# Mutations at the interface of a nanobody with a DUF2508 protein

The target is a DUF2508 domain-containing protein from Clostridia.

Target sequence: MKLFQRGKGAEEDIYRRLSFDPDSNTLVEEIAQARQEIEDAYENFQNASDPDLIDCYIYRGNAAWKRYRFLLRQAKMI

Starting nanobody (VHH), numbered sequentially along the chain: EVQLVESGGGLVQPGGSLTLSCAASGSISNFFPVAWYRQAPGKKRELVAEILLTGFTDYMDSVKGRFTISRDNAKNSVYLQMNSLRAEDTAVYYCAAVDFRGRTFDYDHWGQGTLVTVSS

A model of the two together, with the target as the first chain:
């Protein structure tokens, strides 16, 4: 069993552990979705010029960041 | 490359105040979360406060009401105002940032740390 490695992200360590447990597929999918939502919000933030859209993507990014952190905490408890 | 530089640490008496500063340089985006961590000798590094671009803030329970994190986007700087300091606040304080361009969303960018000593 491989322990957490220096320089490796917490998300990748969690994916490795969870791939061992077939009951964890939903959690892995939710983490990946939250990550994608952060990436999408950042990309759209960079491309937006309308002030309301800029605010929209900032709020969406912040919400996705909070959900991502929550999901990682859930995964570490398993 | 992203660089974070802390300043403002020092020696202060219990009940005193300090303001820590974290200046960011390089390609860091204001969209990325920034946090203050601290580490006392022999203890694990712990998250003290986090700030998001809209000004959303989070604090560890023991510092709520005493510490305030703030952000000045024009100066690419983040601050930690520490009031009502206690001996247990003695630690090296680190500024850290998440880079959403990376493969993992961890606090991977760190400053050198600034020492805060609360002692009579």
């Amino acid at each position: 069993m491989k322990l957490f490695q220096r320089g490796k992200g917490a998300e990748e360590d969690i994916y490795r552990r969870l791939s061992f447990d077939p009951d964890s597929n939903t959690l892995v999918e939710e983490i990946a979705q939250a990550r994608q939502e952060i990436e999408d919000a950042y990309e759209n933030f960079q491309n937006a010029s309308d002030p309301d859209l800029i605010d929209c993507y900032i709020y969406r990014g912040n919400a996705a960041w909070k959900r991502y952190r929550f999901l990682l905490r859930q995964a570490k408890m398993i | 490359e992203v660089q974070l530089v802390e300043s403002g640490g020092g020696l202060v008496q219990p009940g005193g105040s300090l303001t820590l500063s974290c200046a960011a340089s390089g390609s860091i985006s204001n969209f990325f979360p920034v946090a203050w961590y601290r580490q006392a000798p022999g203890k694990k590094r712990e998250l003290v406060a986090e700030i998001l671009l809209t000004g959303f803030t989070d604090y560890m329970d023991s510092v709520k009401g005493r510490f305030t994190i703030s952000r000045d986007n024009a100066k690419n700087s983040v601050y930690l105002q520490m009031n009502s300091l206690r001996a247990e606040d003695t630690a090296v304080y680190y500024c850290a940032a998440v880079d959403f361009r990376g493969r993992t969303f961890d606090y991977d960018h760190w400053g050198q740390g600034t020492l805060v000593t609360v002692s009579s």

Every structure and binding outcome described here comes from computational prediction rather than measurement.

## The CDR loops and the target surface around Y42 and W65

In the first trial, P33V+F100L is predicted to be deleterious relative to the starting design. In CDR1, V33 rests against target W65 as the proline does. In CDR3, F100 lies against target I38 and W65, whereas L100 meets target Y42 instead. Nearby contacts also rearrange, with binder F31 leaving target A41 and Y42. The smaller leucine may fill the aromatic ring's space poorly, although the two mutations are not tested separately.

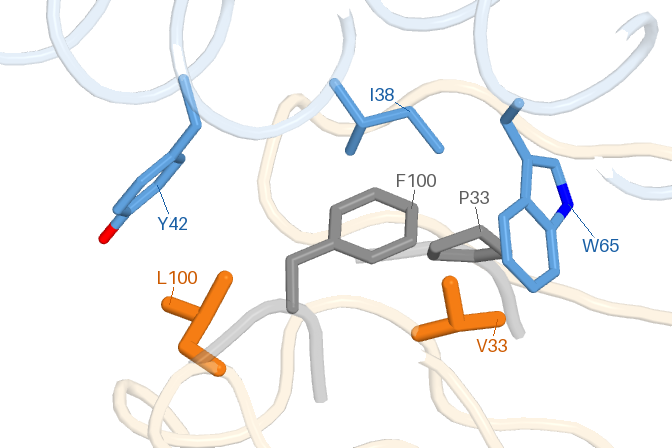
P33V+F100L is shown with the old side chains in gray, the new ones in orange, and target I38, Y42 and W65 in blue. These views use one predicted model apiece and draw its polar contacts as dashes; the description keeps to bonds found in a majority of the models.

The CDR3 pair R103G+D106N also has a deleterious predicted effect. Binder R103 forms a salt bridge with target E12 and a backbone hydrogen bond with target R35, while D106 hydrogen-bonds to the backbone of target A10. The replacements keep none of these bonds and only graze the target, so either loss of polar contact could contribute.

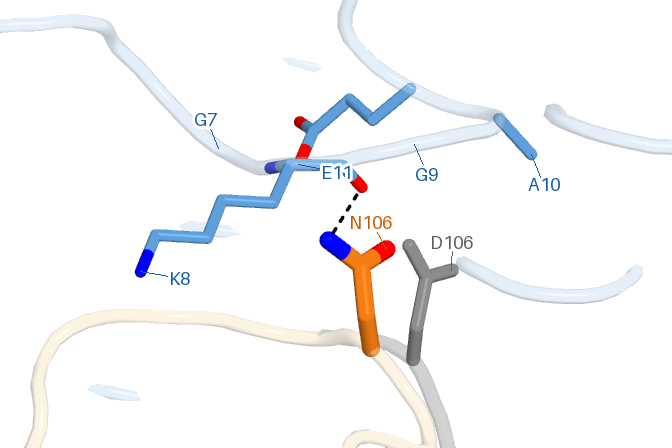
D106N is shown beside target residues G7 to A10 and E11.

D58G, alone in CDR2, is predicted to be deleterious. The aspartate pairs with target K66, and with glycine in its place the binder cannot be positioned reliably. This suggests that the salt bridge matters, though glycine may also loosen the backbone.

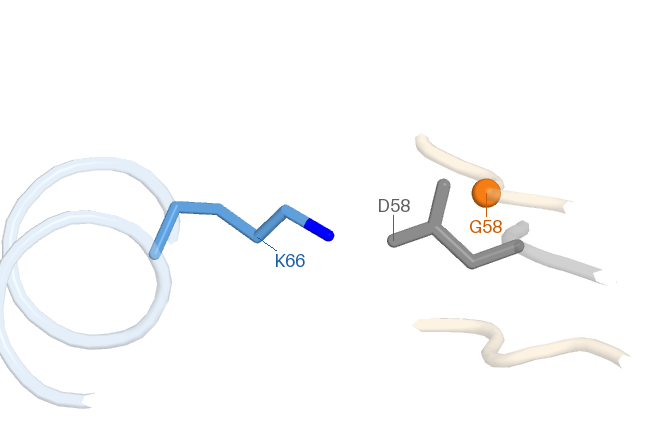
D58G is shown with target K66.

For F31M+F100Y, the prediction is deleterious. F31 in CDR1 sits among target A41, Y42, F45, I58 and G61, a largely hydrophobic helical patch. Methionine gives up the flat ring there, and tyrosine adds a hydroxyl where binder F100 meets target I38 and W65. Either could disturb packing, but the modelled complex is too uncertain to show new contacts.

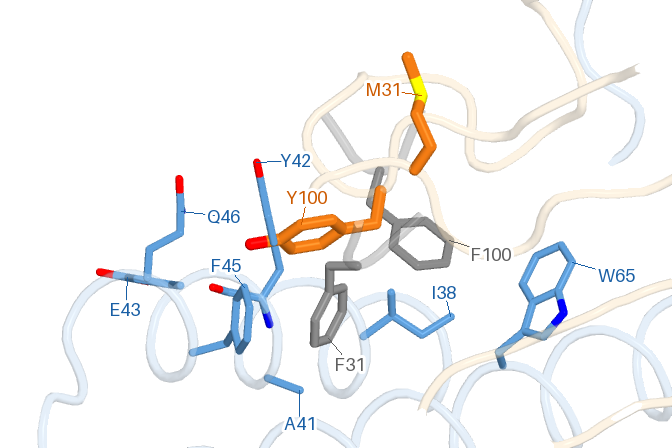
F31M+F100Y is laid onto the earlier design's pose, near target I38, A41, Y42, F45 and W65.

P33E+D58L is predicted to be strongly deleterious, and no dependable binding geometry emerges. One mutation puts a charge where binder P33 lies against target W65, and the other removes the acidic partner of target K66. The result agrees with a role for binder D58, but the larger penalty cannot be assigned to either change.

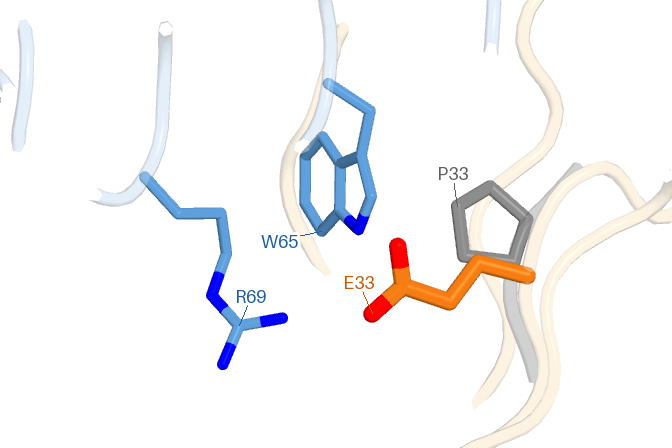
P33E is laid onto the earlier design's pose, beside target W65 and R69.

The next trial, F31M+F105Q, comes out as strongly deleterious in the prediction. F105 in CDR3 spans target R35, I38, E39 and Y68, so this pair removes aromatic rings from two broad contact sites. The variant's placement is uncertain, and a plausible reading is that flexible methionine and polar glutamine cannot together reproduce that packing.

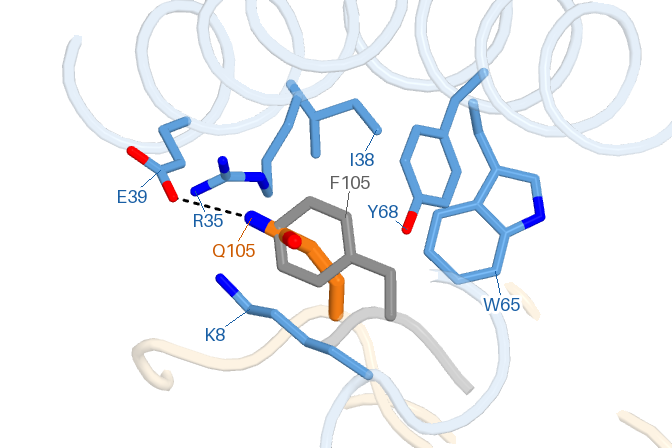
F105Q is shown with target R35, I38, E39, W65 and Y68.

Within CDR1, S29T+F31N is predicted to be strongly deleterious. Threonine adds a methyl group where binder S29 touches target Y42, while asparagine offers a small amide to the hydrophobic patch that holds F31. The second change is chemically more drastic and is the likelier cause, but there is no reliable model of the new contacts.

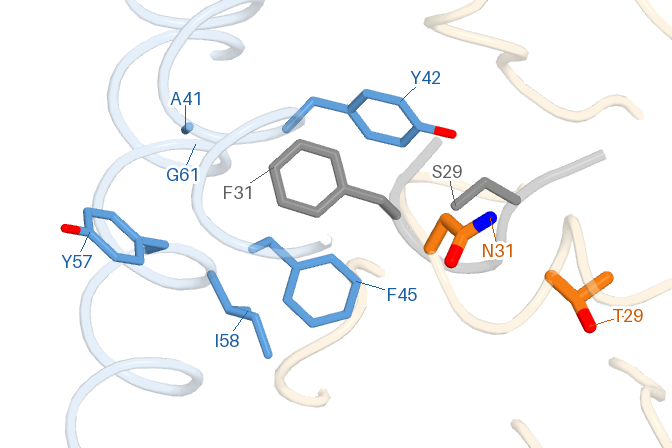
S29T+F31N is shown with target A41, Y42, F45, Y57, I58 and G61.

With F31W+G102Q, the predicted effect is deleterious. The binder shifts, and W31 holds no consistent contact in place of those made by F31. In CDR3, G102 only brushes target R35, and Q102 finds no lasting partner. Binder S29 and R101 both leave target Y42, while binder F56 gains target Y59. Added bulk or the loss of glycine's flexibility may drive the movement.

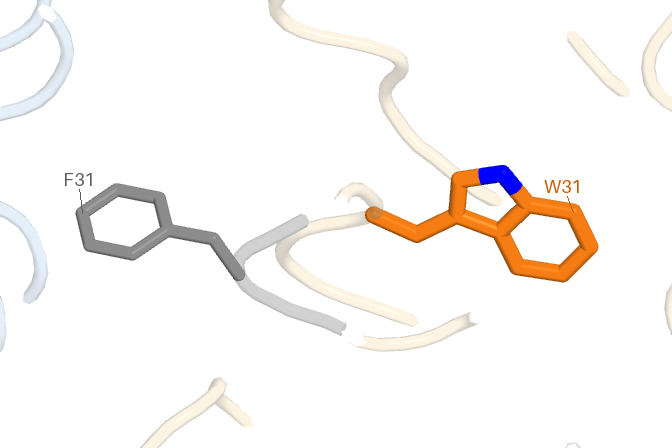
F31W is shown with the old binder laid onto the new pose and no target residue near enough to draw.

## CDR2 and the helix bearing target N62

L53M+T54N is predicted to be beneficial relative to the starting design. M53 keeps the leucine's packing against target F45 and I58 and adds a backbone hydrogen bond with target N62. N54 stays on target I58 but lacks the threonine's contact with Y59 and its bond to N62. The link to N62 thus moves along the loop, perhaps because flexible methionine lets the backbone settle differently. Neither mutation can be credited alone, and both are carried forward in the best design so far.

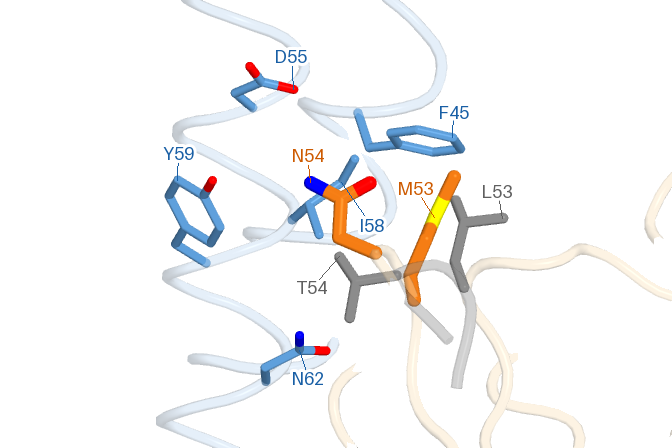
L53M+T54N is shown with target F45, D55, I58, Y59 and N62.

## CDR3 and the target's aromatic face

Made on this new background, T104P is predicted to be strongly deleterious. T104 in CDR3 has only glancing contact with target R35 and Y68, and P104 is just as marginal near target R6 and E11. However, neighbouring binder R103 loses its backbone hydrogen bond with R35. Proline restricts the backbone and lacks an amide hydrogen, so it probably acts by reshaping the loop.

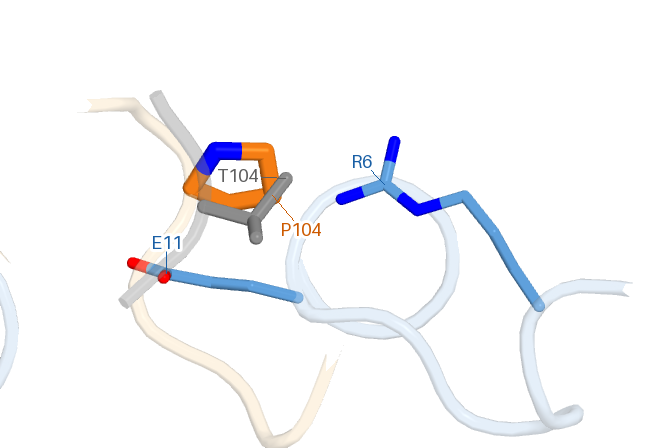
T104P is shown near target R6 and E11, with the old binder laid onto the new pose.

F31W+F105L gives a strongly deleterious prediction. In the best design so far, F31 contacts target A41, Y42 and F45, and W31 extends this to Y57, I58 and G61. L105 retains target R35, I38 and Y68 but loses E39, while binder F100 gains target Y42. These contacts do not readily explain so large a penalty, and they show that touching more residues need not mean fitting better.

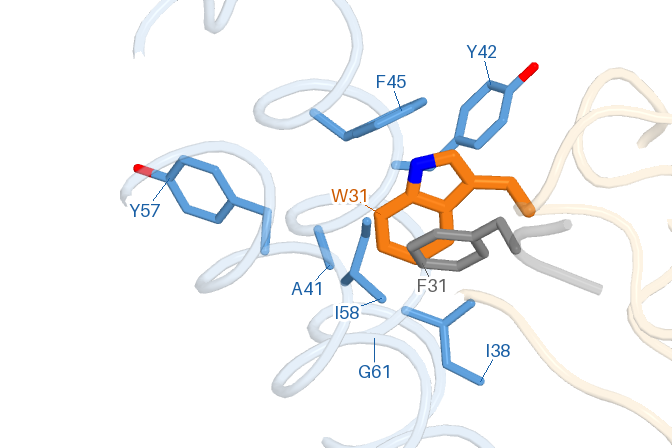
F31W is shown among target A41, Y42, F45, Y57, I58 and G61.

The double mutation R101Q+R103Q in CDR3 is predicted to be strongly deleterious. Q101 preserves the arginine's packing against target Y42 and adds a hydrogen bond to it. Q103 exchanges the backbone bond with target R35 for contact with R6 and a bond between its own backbone and that of target G7. Binder N54 also gains a bond to target N62. Losing the R35 link or the positive charges may outweigh these gains.

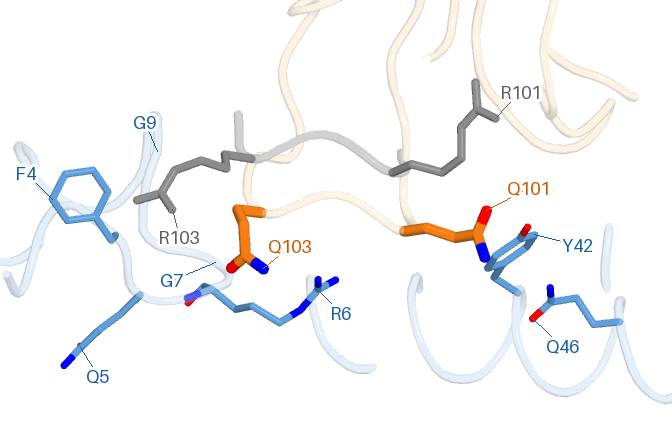
R101Q+R103Q is shown with target residues including R6, G7 and Y42.

For S29W+L52S, the computed outcome is strongly deleterious. S29 in CDR1 lightly touches target Y42 and F45, and the much larger W29 makes no stable contact. L52 in CDR2 lies against target N62 and W65, whereas S52 scarcely reaches N62. The binder moves, breaking the hydrogen bonds from its E50 to W65 and from its M53 backbone to N62. Leucine may help seat CDR2, though the tryptophan could also cause the displacement.

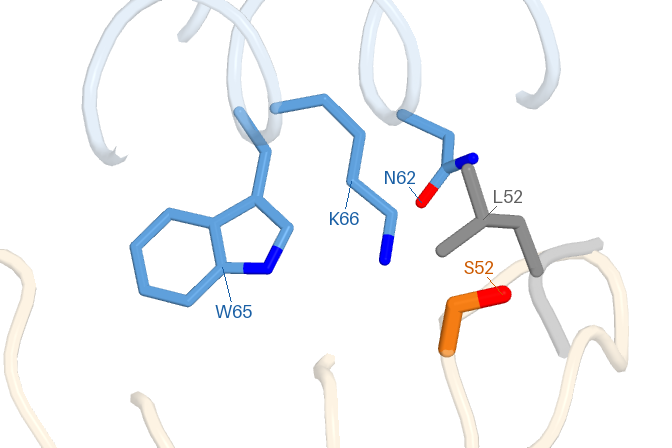
L52S is shown with target N62, W65 and K66.

## Binder position 54 and target D55, I58 and Y59

N54D in CDR2 is predicted to be deleterious. Both side chains contact target I58, but the variant loses the hydrogen bond between binder E50 and target W65. Because aspartate resembles asparagine in shape, its negative charge near target D55 is a plausible cause.

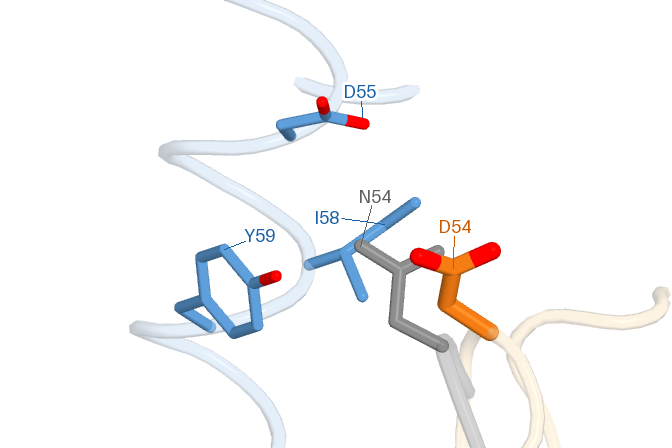
N54D is shown with target D55, I58 and Y59.

The predicted effect of N54T+R103G is strongly deleterious. Threonine keeps target I58 and recovers its contact with Y59 and its hydrogen bond to N62. Meanwhile, G103 loses the backbone bond with target R35, and the binder changes position. The lost bond echoes earlier CDR3 trials, but a cost from threonine cannot be excluded.

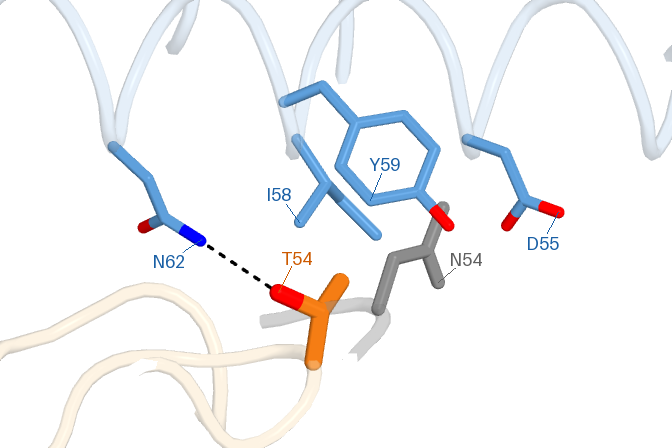
N54T is shown with target D55, I58, Y59 and N62.

N54F is predicted to be strongly deleterious. Where asparagine rests against target I58, phenylalanine leaves the complex without a trustworthy arrangement. The rigid ring may be too large for this site, although no modelled contacts confirm that.

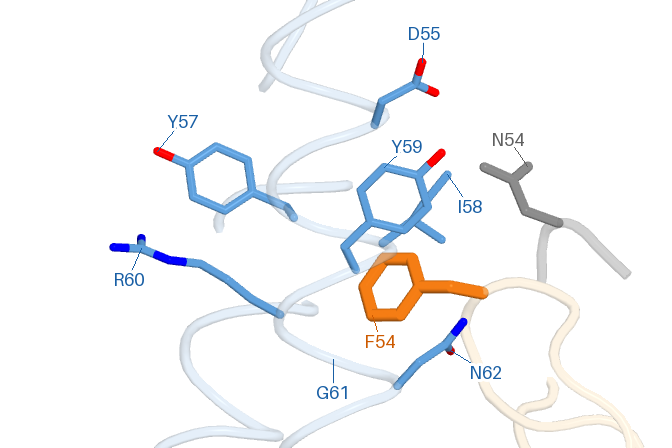
N54F is laid onto the earlier design's pose, near target D55, I58, Y59 and N62.

For N54L, the prediction is beneficial. Leucine keeps the asparagine's contact with target I58 and extends it to D55 and Y59. A medium-sized aliphatic side chain appears to cover this helical surface without the charge of aspartate or the bulk of phenylalanine. The mutation is retained.

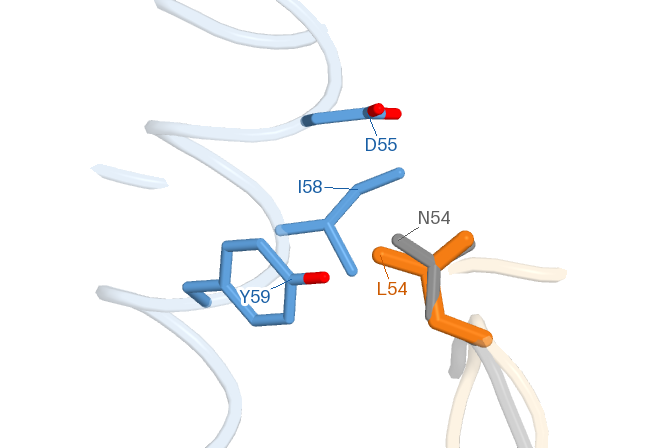
N54L is shown with target D55, I58 and Y59.

## The interface as a whole

The best design overall differs from the start by L53M+T54L. Together these mutations are predicted to be strongly beneficial, and the interface is modelled with confidence.

Final sequence: EVQLVESGGGLVQPGGSLTLSCAASGSISNFFPVAWYRQAPGKKRELVAEILMLGFTDYMDSVKGRFTISRDNAKNSVYLQMNSLRAEDTAVYYCAAVDFRGRTFDYDHWGQGTLVTVSS

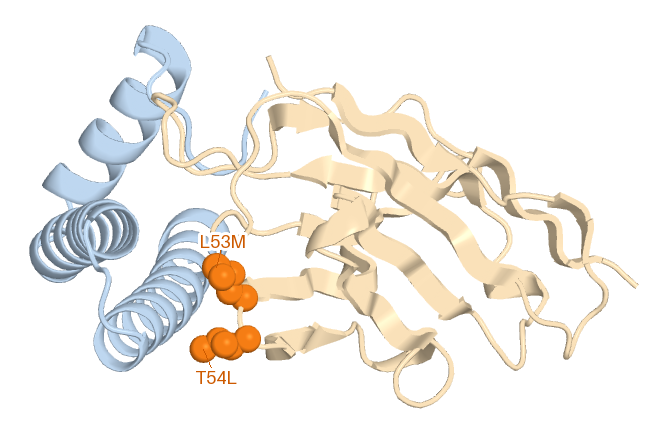
The whole final complex is shown with the target in pale blue, the binder in pale orange and the side chains of L53M+T54L as orange spheres.

The predictions favor a binder that covers the target's helical face with hydrophobic side chains of the right size. Phenylalanine is preferred at binder position 31 against target A41, Y42 and F45, at 100 against I38 and W65, and at 105 against R35, I38, E39 and Y68. Binder P33, L52, V98 and Y107 also gather around target W65. In CDR2, the favored combination is methionine at 53, on target F45 and I58, with leucine at 54, on D55, I58 and Y59. Of these preferences, only the one at 54 is isolated by single mutations.

Around this core, the predictions favor an acidic residue at binder position 58 facing target K66, and a CDR3 shape that preserves the backbone bond from R103 to target R35. The final model also pairs binder E50, D106 and D108 with target K66, R69 and K2, respectively. The predictions argue against aspartate or phenylalanine at binder position 54, glycine at 58 and proline at 104. On the less direct evidence of paired mutations, they also disfavor replacing the three phenylalanines or the CDR3 arginines, shrinking L52, or placing a charge at 33.